# Antibody Recognition of a FeoA-like Domain: A Case Study

The target was the bacterial ferrous iron transporter FeoA-like domain-containing protein, and the binder was an antibody Fv with a heavy chain (HC) and a light chain (LC).

Target sequence: MKELNLLQAELGRNFVIEKIDLDKESKLRLHTMGIHARNIYVKTGGNSASPVLISNVSNMSTPIALGQNLASNIYISYIHAPH

Starting design: VH: QVQLVQSGAEVKETGESLNISCKVSGNSLTDLPTSWVRQMPGNGLEWMGRIYPIIGKINYRPSFQGHVTISADKSTSTAYLQWRSLKASDTAMYYCARETDDSGGQGSSADGIAIWGQGTMVTVSS VL: EIVMTQSPLTLPVTPGAPASISCRSSQSLDDSSGNWDLDWYLQKPGQSPQLLIYLDVVRASGVPDRFSGSGSGTDFTLKISRVEAEDVGVYYCMQDDYTFDFGQGTRLEIK

In silico complex, binder last:
């Protein structure tokens, strides 16, 4: 069974960040950027070869851009079944 | 400001069912999780599980799964903790709490358990 | 599930003196396992718990700057630079991951 990371996430689907498998310095930086565990986000840009763009569903924040390495260590679950 | 208001104290007998509630008041439209935390008499805090009240996603501490049911009614902004058959060892204070915070002023954060209800004391006699 | 062990379990302090509470995790919280970080909570007598510190070092809103958190890996510390009477209560560390694991608590007392 494989975990779904943010790099692999589909555009436009709402997801919850389940865990961030990164060192403390990276987690603190992500926190200051507006990235928190158990918040709900949507992926608005990027694919497996480009930076990932996400937005927090519940606030009006500027979209957050994440490099491929960071995104591959952020694990997610979709909120709704795909259709 | 968001507040969590819990249902009143309960005195029950072993084998009875129970449903206690936690109502969210204030401007709380974000789907941040609500947790339940148990504090047995004279003991520390023990996280039981959480629910995202709008989407209905539930995470249980494994030791509580199957023993209690966590649920929510988004139309009333109320979370519930339910037992089908109480045991004397269920005697405890039960808190609901939200995993949200006002850090940085950007909106809600789930990095800690920021908002707590007043607690519901449950006493189960045998 | 991570076991969090606090020390001391009871901490008598003279008013105005510094205080230090230790919390040790059974596993590193900084490794690549995806564990978040450590929170600190205060439960004053007869009250609900309140969040003091999250992400090891970040003070929650309204928490005085005499409270500070530090540490990494398995060893974490909450410091109070000058204890006041209102600081009496039980302090809990908590591992903030998929499951939440509290320490057993440290009761701070004025002696």
């Amino acid at each position: 069974m494989k975990e779904l990371n943010l790099l692999q996430a589909e555009l436009g689907r709402n997801f919850v960040i389940e865990k961030i498998d990164l060192d403390k310095e990276s987690k603190l930086r992500l926190h200051t950027m507006g990235i928190h565990a158990r918040n709900i986000y949507v992926k608005t840009g990027g694919n497996s070869a480009s930076p990932v763009l996400i937005s927090n569903v519940s606030n009006m924040s500027t979209p957050i851009a994440l490099g491929q390495n960071l995104a591959s260590n952020i694990y997610i679950s979709y909120i709704h079944a795909p259709h | 400001q968001v507040q969590l208001v819990q249902s009143g104290a309960e005195v029950k007998e072993t084998g009875e069912s129970l449903n206690i509630s936690c109502k969210v008041s204030g401007n709380s439209l974000t789907d941040l999780p609500t947790s339940w935390v148990r504090q047995m008499p004279g003991n520390g805090l023990e996280w039981m599980g959480r629910i995202y009240p709008i989407i209905g996603k539930i995470n249980y501490r494994p030791s509580f799964q199957g023993h209690v049911t966590i649920s929510a009614d988004k139309s009333t902004s109320t979370a519930y903790l339910q037992w089908r058959s109480l045991k004397a060892s269920d005697t405890a204070m039960y808190y609901c709490a939200r995993e949200t915070d006002d850090s940085g002023g950007q909106g809600s954060s789930a990095d800690g358990i920021a908002i707590w209800g007043q607690g519901t004391m449950v006493t189960v006699s045998s | 599930e991570i076991v969090m062990t606090q020390s001391p379990l009871t901490l008598p302090v003279t008013p105005g003196a510094p205080a230090s509470i230790s919390c040790r995790s059974s596993q590193s919280l900084d490794d690549s396992s995806g564990n978040w970080d450590l929170d600190w909570y205060l439960q004053k007598p007869g009250q609900s718990p309140q969040l003091l510190i999250y992400l090891d070092v970040v003070r929650a809103s309204g928490v005085p700057d005499r409270f500070s958190g530090s540490g990494s890996g398995t060893d974490f510390t909450l410091k109070i630079s000058r204890v006041e009477a209102e600081d009496v209560g039980v302090y809990y560390c908590m591992q903030d991951d998929y499951t939440f694991d509290f320490g057993q608590g440290t009761r701070l007392e004025i002696k």

All structures and binding outcomes in this document were computed; none was measured in a laboratory.

## LC L to H at position 29 and F to I at position 100

The first variant changed two light-chain residues, L29 to H and F100 to I, and was expected to be a weaker binder than the starting design, which stayed as the baseline. Positions are counted sequentially along each chain. L29, in CDR-L1, had no lasting contact with the target. F100, in CDR-L3, lay against the target's R38. The model gave no reliable placement for the variant, so its new contacts are unknown. One plausible reason is that I lacks the flat aromatic ring that F offered to the R38 side chain, but the L29 edit was made alongside it and its share cannot be separated.

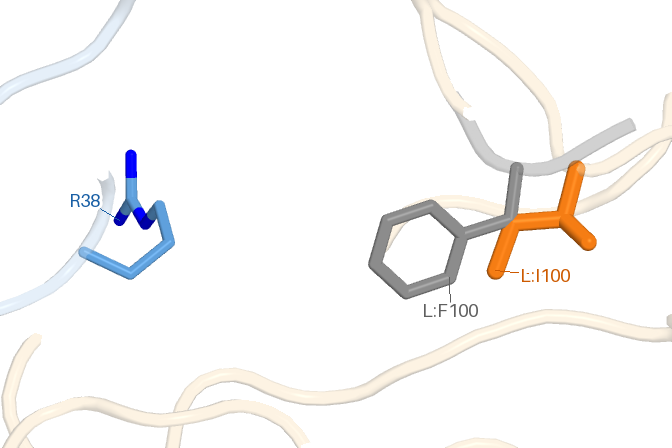
LC F100 to I near the target's R38, with the old side chain in gray, the new one in orange and the target in blue. The close-ups each come from a single predicted structure, whose polar contacts are dashed; the text counts only contacts that most of the models share.

## HC A to S at position 110, with LC W to G at position 36 and F to Y at position 100

This variant combined A110 to S in CDR-H3, W36 to G in CDR-L1 and F100 to Y in CDR-L3. Its predicted affinity was about level with the baseline, which was kept. In the baseline, HC A110 only grazed the target's H36, while LC W36 covered the target's I20, H36 and A37, and LC F100 again lay against R38. G has no side chain with which to replace W's broad surface, whereas Y keeps an aromatic ring at position 100. No dependable placement was obtained for the variant, so the contacts do not show whether a loss at one position was offset at another.

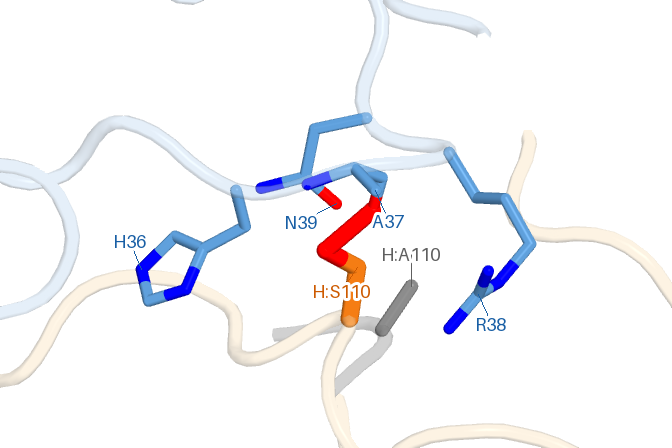
HC A110 to S, with the target's H36, A37, R38 and N39.

## HC S to P at position 103 and S to A at position 108, with LC S to E at position 33

Here the edits were S103 to P and S108 to A in CDR-H3, and S33 to E in CDR-L1. The variant performed much like the baseline in silico and was not carried forward. The two heavy-chain serines had made no lasting contact; P103 came to the edge of the target's N59, and A108 to the edge of H36. LC S33 had lightly met the target's K19. E might have been expected to attract that positive charge, yet E33 made no lasting contact.

The binder also settled differently on the target. LC Y54 gained a side-chain hydrogen bond to H31, and LC V57 moved against L28. In exchange, HC Y52 lost its side-chain hydrogen bond to the backbone of R38, and LC D97 lost a hydrogen bond made to R38 by its own backbone. These gains and losses may have roughly cancelled.

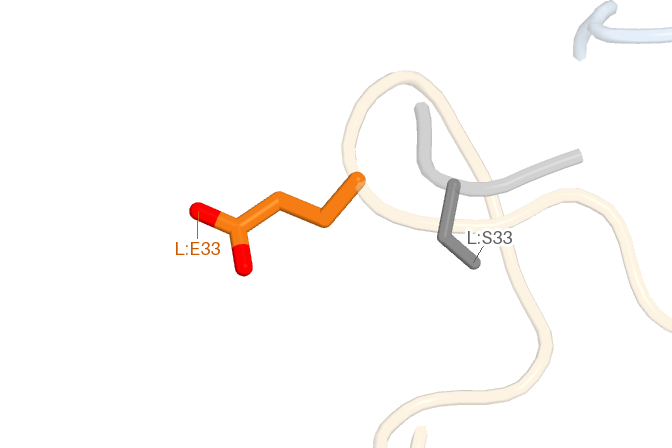
LC S33 to E, with the old binder laid onto the new pose; no target residue is close enough to be drawn.

## LC G to A at position 34

G34 to A, a single edit in CDR-L1, left predicted affinity essentially unchanged, and the baseline stood. Both G34 and A34 made only slight contact with the target's K19. Elsewhere, HC I54 came to rest against the target's P82. A adds just one methyl group, which probably explains why so little changed at this spot.

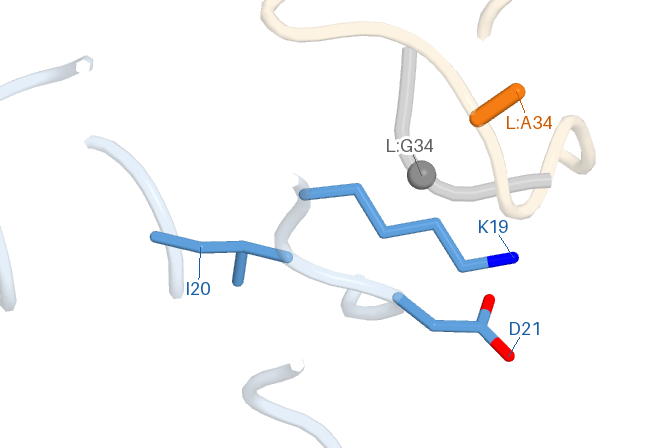
LC G34 to A, with the target's K19, I20 and D21.

## HC E to Q at position 99

With E99 to Q as its only edit, this variant outperformed the baseline in silico and became the new baseline. E99, in CDR-H3, had formed a salt bridge with the target's R38. Q99 gave up that charge pairing but made side-chain hydrogen bonds to R38 and to the backbone of A37, and also lay along R38.

Around it, HC P33 moved against R38, HC A110 against H36, and the side chain of HC D111 formed a hydrogen bond to the backbone of A37. The backbone hydrogen bond from LC D97 to R38 was lost. The likely benefit is that a neutral, polar side chain could serve two neighboring target residues, where the acid had been recorded with only one.

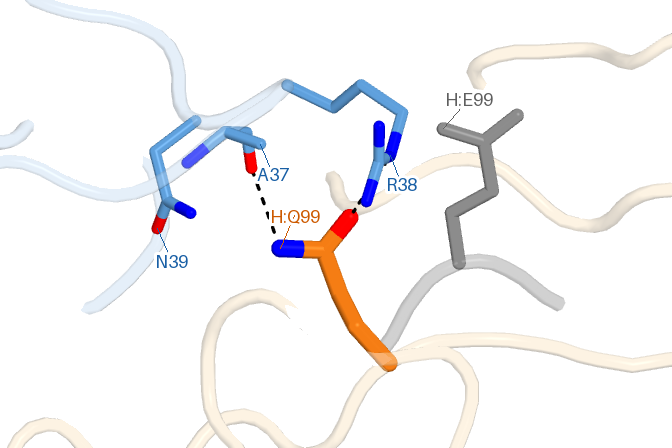
HC E99 to Q, with the target's A37, R38 and N39.

## HC Y to F at position 52 and I to L at position 55, with LC W to P at position 36

The next variant carried Y52 to F and I55 to L in CDR-H2, together with W36 to P in CDR-L1. It was expected to be a weaker binder, and the baseline did not change. Y52 had rested against the target's V16, R38 and I40, with a side-chain hydrogen bond to the backbone of R38; F52 touched only V16. I55 had sat against I79 and P82, whereas L55 turned up against V16, E18 and S77. LC W36 had covered I17, I20, H36 and A37; P36 replaced that surface with a backbone hydrogen bond to K24.

The pose shifted too. HC I54 met I79, LC N35 reached the backbone of L22 with a side-chain hydrogen bond, and LC D37 formed a salt bridge with K24. Contacts from HC T30 to S58, HC L32 to N39 and HC D111 to H31 disappeared. F lacks Y's hydroxyl and could not preserve the hydrogen bond, which may have contributed, but three edits and a moved binder leave the main cause open.

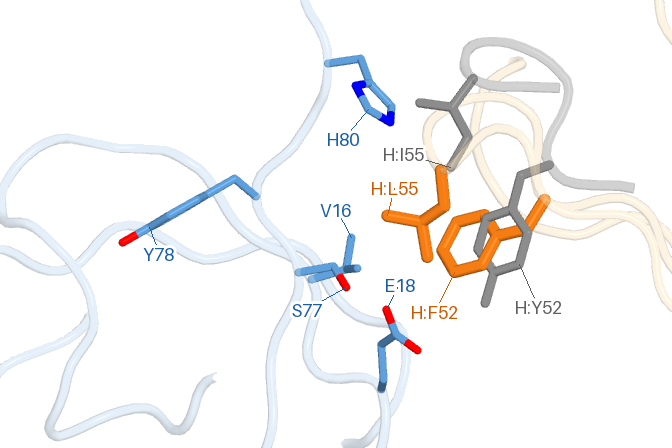
HC I55 to L and Y52 to F, with the old binder laid onto the new pose and the target's V16, E18, S77, Y78 and H80.

## HC I to V at position 54

Changing only I54 to V in CDR-H2 gave a variant with predicted affinity close to the baseline's, so the baseline was retained. Both side chains just reached the target's P82. The two are similar in size and equally nonpolar, and at such a marginal contact the small trim probably mattered little.

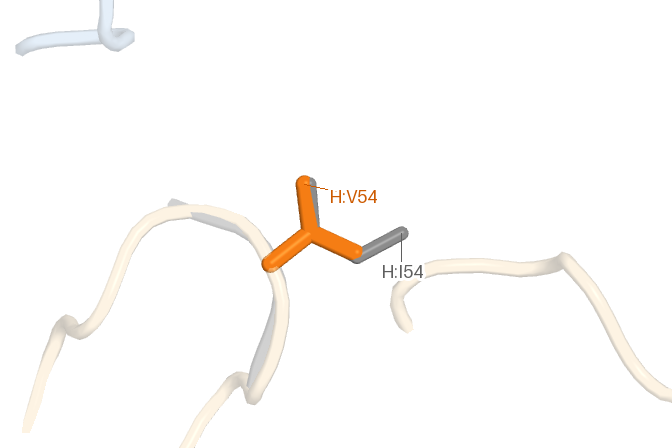
HC I54 to V; no target residue is close enough to be drawn.

## HC D to L at position 31 and S to G at position 109, with LC N to S at position 35

This variant brought together D31 to L in CDR-H1, S109 to G in CDR-H3 and N35 to S in CDR-L1. It was predicted to bind more strongly than the baseline, and all three edits were carried forward. D31 had touched the target's I40 and made a backbone hydrogen bond to S58. L31 instead lay against I40, V57 and S58, a plausible gain because a nonpolar side chain suits I40 and V57 better than a charged one.

The light-chain edit looked costly on paper. N35 had made side-chain hydrogen bonds to the backbone of I17, E18, K19 and I20, while S35 kept only contact with K19. G109 merely grazed H31. HC T30 also left S58, HC A110 left H36, and HC Y52 lost its hydrogen bond to the R38 backbone. The variant ranked higher despite these losses, but no single edit can be given the credit.

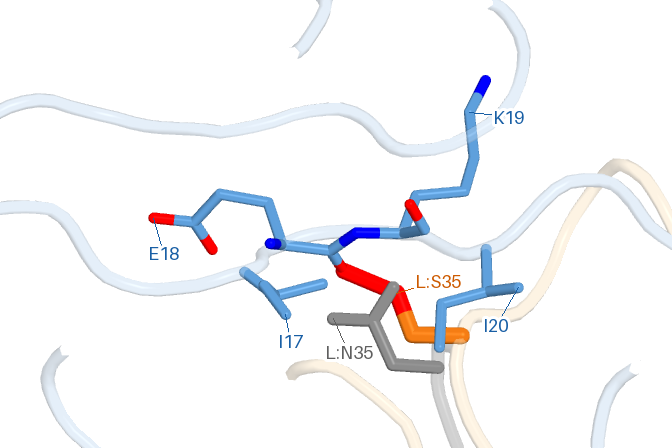
LC N35 to S, with the target's I17, E18, K19 and I20.

## HC A to T at position 110, with LC W to P at position 36

A110 to T in CDR-H3 and W36 to P in CDR-L1 made up this variant, which outperformed the baseline in silico and replaced it. HC A110 had lacked a lasting contact, and T110 only skimmed the target's H31 and H36. LC W36 gave up its contact with I20, H36 and A37, while P36 made a backbone hydrogen bond to K24. Neighboring LC S35 gained a backbone hydrogen bond to K27.

W36 to P had also been part of the weaker variant with F52 and L55. Its presence here suggests that it was not necessarily the harmful edit there, although the baseline had since changed. The contacts do not settle which of the two edits helped.

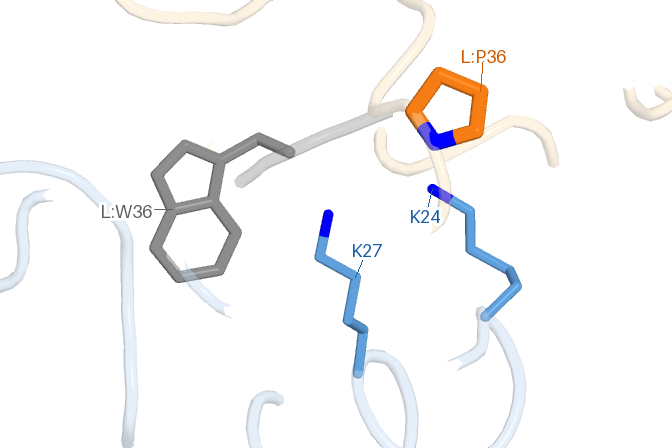
LC W36 to P, with the old binder laid onto the new pose and the target's K24 and K27.

## HC D to L at position 101, with LC G to S at position 34 and S to N at position 35

Three edits were tested: D101 to L in CDR-H3, and G34 to S and S35 to N in CDR-L1. Predicted affinity was roughly the same, and the baseline remained in place. L101 lay more firmly against the target's S58 than D101 had. LC G34 had made a backbone hydrogen bond to D21, which S34 lost. LC N35 kept the backbone hydrogen bond to K27 and added one from its side chain to the backbone of L22. The added contacts may simply have balanced the lost one.

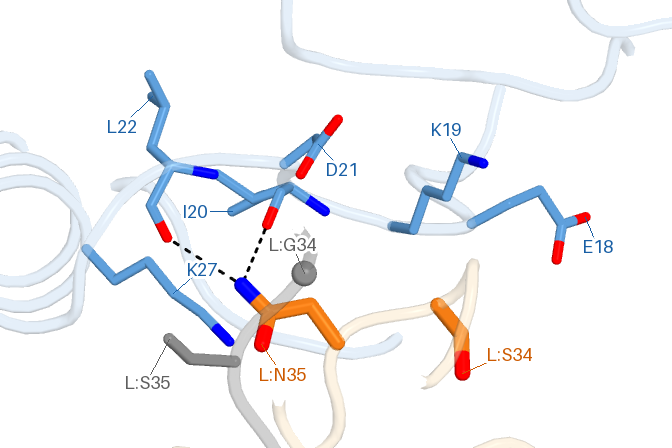
LC S35 to N and G34 to S, with the old binder laid onto the new pose and the target's E18, K19, I20, D21, L22 and K27.

## HC S to R at position 103 and G to A at position 109, with LC V to N at position 57

Combining S103 to R and G109 to A in CDR-H3 with V57 to N in CDR-L2 produced a variant expected to be a much weaker binder, and the baseline was kept. R103 made fuller contact with the target's N59 than S103 had, and HC L31 gained contact with S58. A109 still brushed H31 but no longer H36. LC V57 had rested against L28, and N57 made no lasting contact. Replacing a nonpolar side chain with a polar one beside L28 is a reasonable suspect, though the other two edits could have contributed to so large a drop.

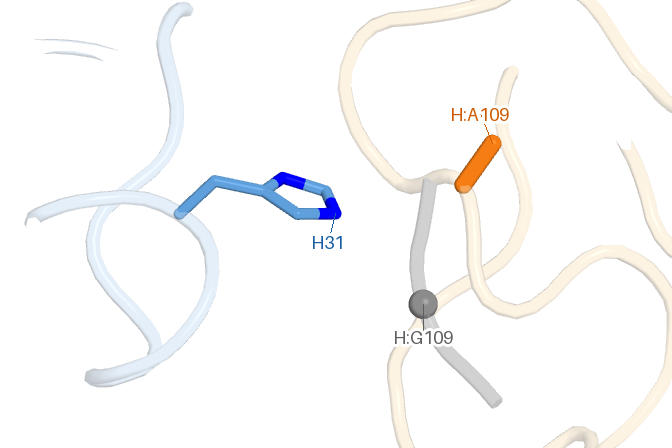
HC G109 to A, with the old binder laid onto the new pose and the target's H31.

## HC I to V at position 54 and I to S at position 55

Two neighboring CDR-H2 edits, I54 to V and I55 to S, gave a variant with far lower predicted affinity, and the baseline was unchanged. I54 had no lasting contact, while I55 lay against the target's I79. The model found no trustworthy placement for the variant. Since I54 to V alone had made little difference on an earlier baseline, suspicion falls on I55 to S: S is smaller and more polar, and so a poor substitute for I beside I79.

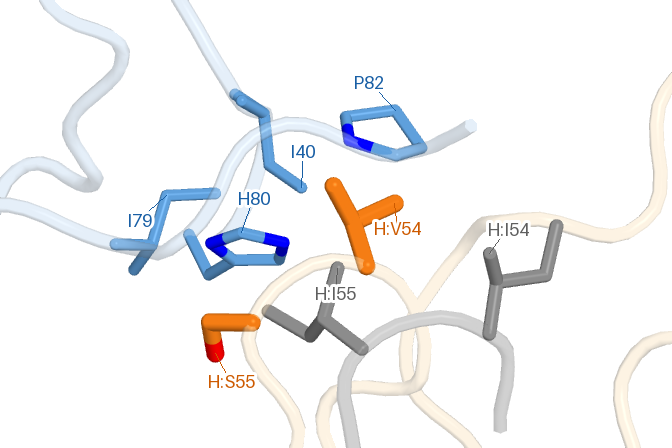
HC I54 to V and I55 to S, with the variant laid onto the earlier design's pose and the target's I40, I79, H80 and P82.

## HC I to K at position 55, K to W at position 57 and G to H at position 105

This variant changed I55 to K and K57 to W in CDR-H2, and G105 to H in CDR-H3. It greatly underperformed the baseline in silico and was set aside. In place of I55's contact with the target's I79, K55 only skimmed S77 and Y78. K57 had formed a salt bridge with E18, which uncharged W57 could not make; it lay against S77 instead. H105 lost the slight contact G105 had with N59.

The binder shifted, and HC L31 came away from I40 and V57, as did HC L32 from N39. Losing the charge pairing with E18 and the nonpolar contact with I79 together probably hurt, but their shares cannot be divided.

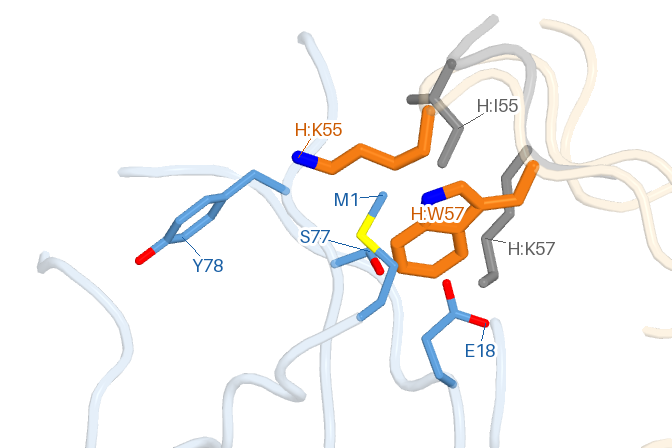
HC K57 to W and I55 to K, with the old binder laid onto the new pose and the target's M1, E18, S77 and Y78.

## HC R to V at position 50 and G to L at position 105

With R50 to V in CDR-H2 and G105 to L in CDR-H3, predicted affinity fell sharply, and the baseline was retained. R50 had lain along the target's R38 even though both are positively charged. G105 had touched N59 only lightly. Removing the like charge might have seemed helpful, but V is also much shorter than R and may have surrendered the contact along R38. No reliable placement was available to test this, and the larger L105 may equally have been at fault.

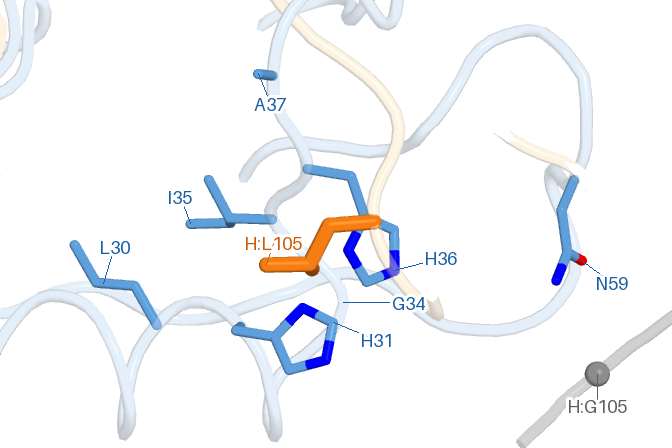
HC G105 to L, with the variant laid onto the earlier design's pose and the target's L30, H31, G34, I35, H36, A37 and N59.

## HC K to R at position 57 and I to L at position 113, with LC S to K at position 33

K57 to R in CDR-H2, I113 to L in CDR-H3 and S33 to K in CDR-L1 together gave a variant expected to be a stronger binder than the baseline, and all three were adopted. R57 preserved the salt bridge with the target's E18. L113 lost I113's faint contact with R38, and HC D111 lost its side-chain hydrogen bond to the backbone of A37. LC S33 had only skimmed D21, L22 and D23, whereas K33 lay against D21. A positive side chain beside that acidic residue is a plausible source of the gain, though not an isolated one.

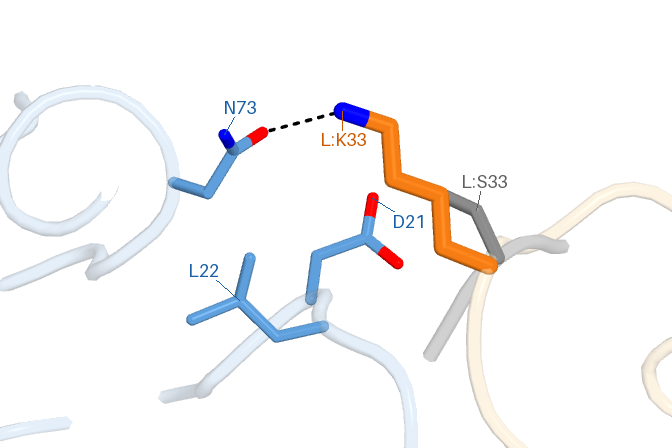
LC S33 to K, with the target's D21, L22 and N73.

## The final design

The last variant was the overall best, and its predicted affinity was far higher than the starting design's. It carried Q99, L31, G109, T110, R57 and L113 in HC, and S35, P36 and K33 in LC.

Final design: VH: QVQLVQSGAEVKETGESLNISCKVSGNSLTLLPTSWVRQMPGNGLEWMGRIYPIIGRINYRPSFQGHVTISADKSTSTAYLQWRSLKASDTAMYYCARQTDDSGGQGSGTDGLAIWGQGTMVTVSS VL: EIVMTQSPLTLPVTPGAPASISCRSSQSLDDSKGSPDLDWYLQKPGQSPQLLIYLDVVRASGVPDRFSGSGSGTDFTLKISRVEAEDVGVYYCMQDDYTFDFGQGTRLEIK

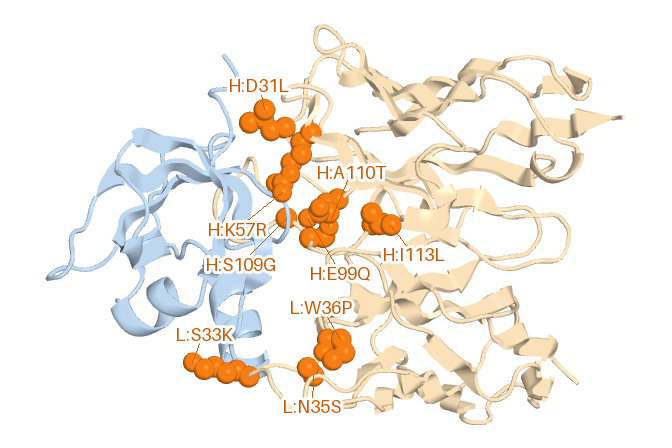
The whole final complex, with the target in pale blue, the binder in pale orange and the side chains that differ from the start as orange spheres.

## What this target wants from a binder

The predictions favored a binder organized around the target's R38. In the final model, HC Q99 hydrogen-bonded to it, LC D96 supplied a salt bridge, and HC P33, R50 and Y52 and LC F100 lay against it. Q at position 99 was the one improvement tested alone, so it is the best-supported lesson: a neutral, polar side chain was preferred there over an acid. An aromatic residue at LC 100 looks prudent, since I appeared in a weaker pair and Y in a neutral trio.

Nonpolar side chains suited the target's greasy patches: HC L31 by I40, V57 and P82, HC I55 by I79, and LC V57 by L28. Every replacement at HC 55, whether L, S or K, came in a weaker variant, though always with other edits. HC 54, by contrast, tolerated V when tested alone.

Charge mattered at the edges. A basic residue at HC 57 faced E18, LC D37 and D56 faced K24, and LC K33 lay near D21. The predictions advise against an uncharged residue at HC 57, a polar one at LC 57 or a short one at HC 50, with the caution that each of those losses involved more than one edit.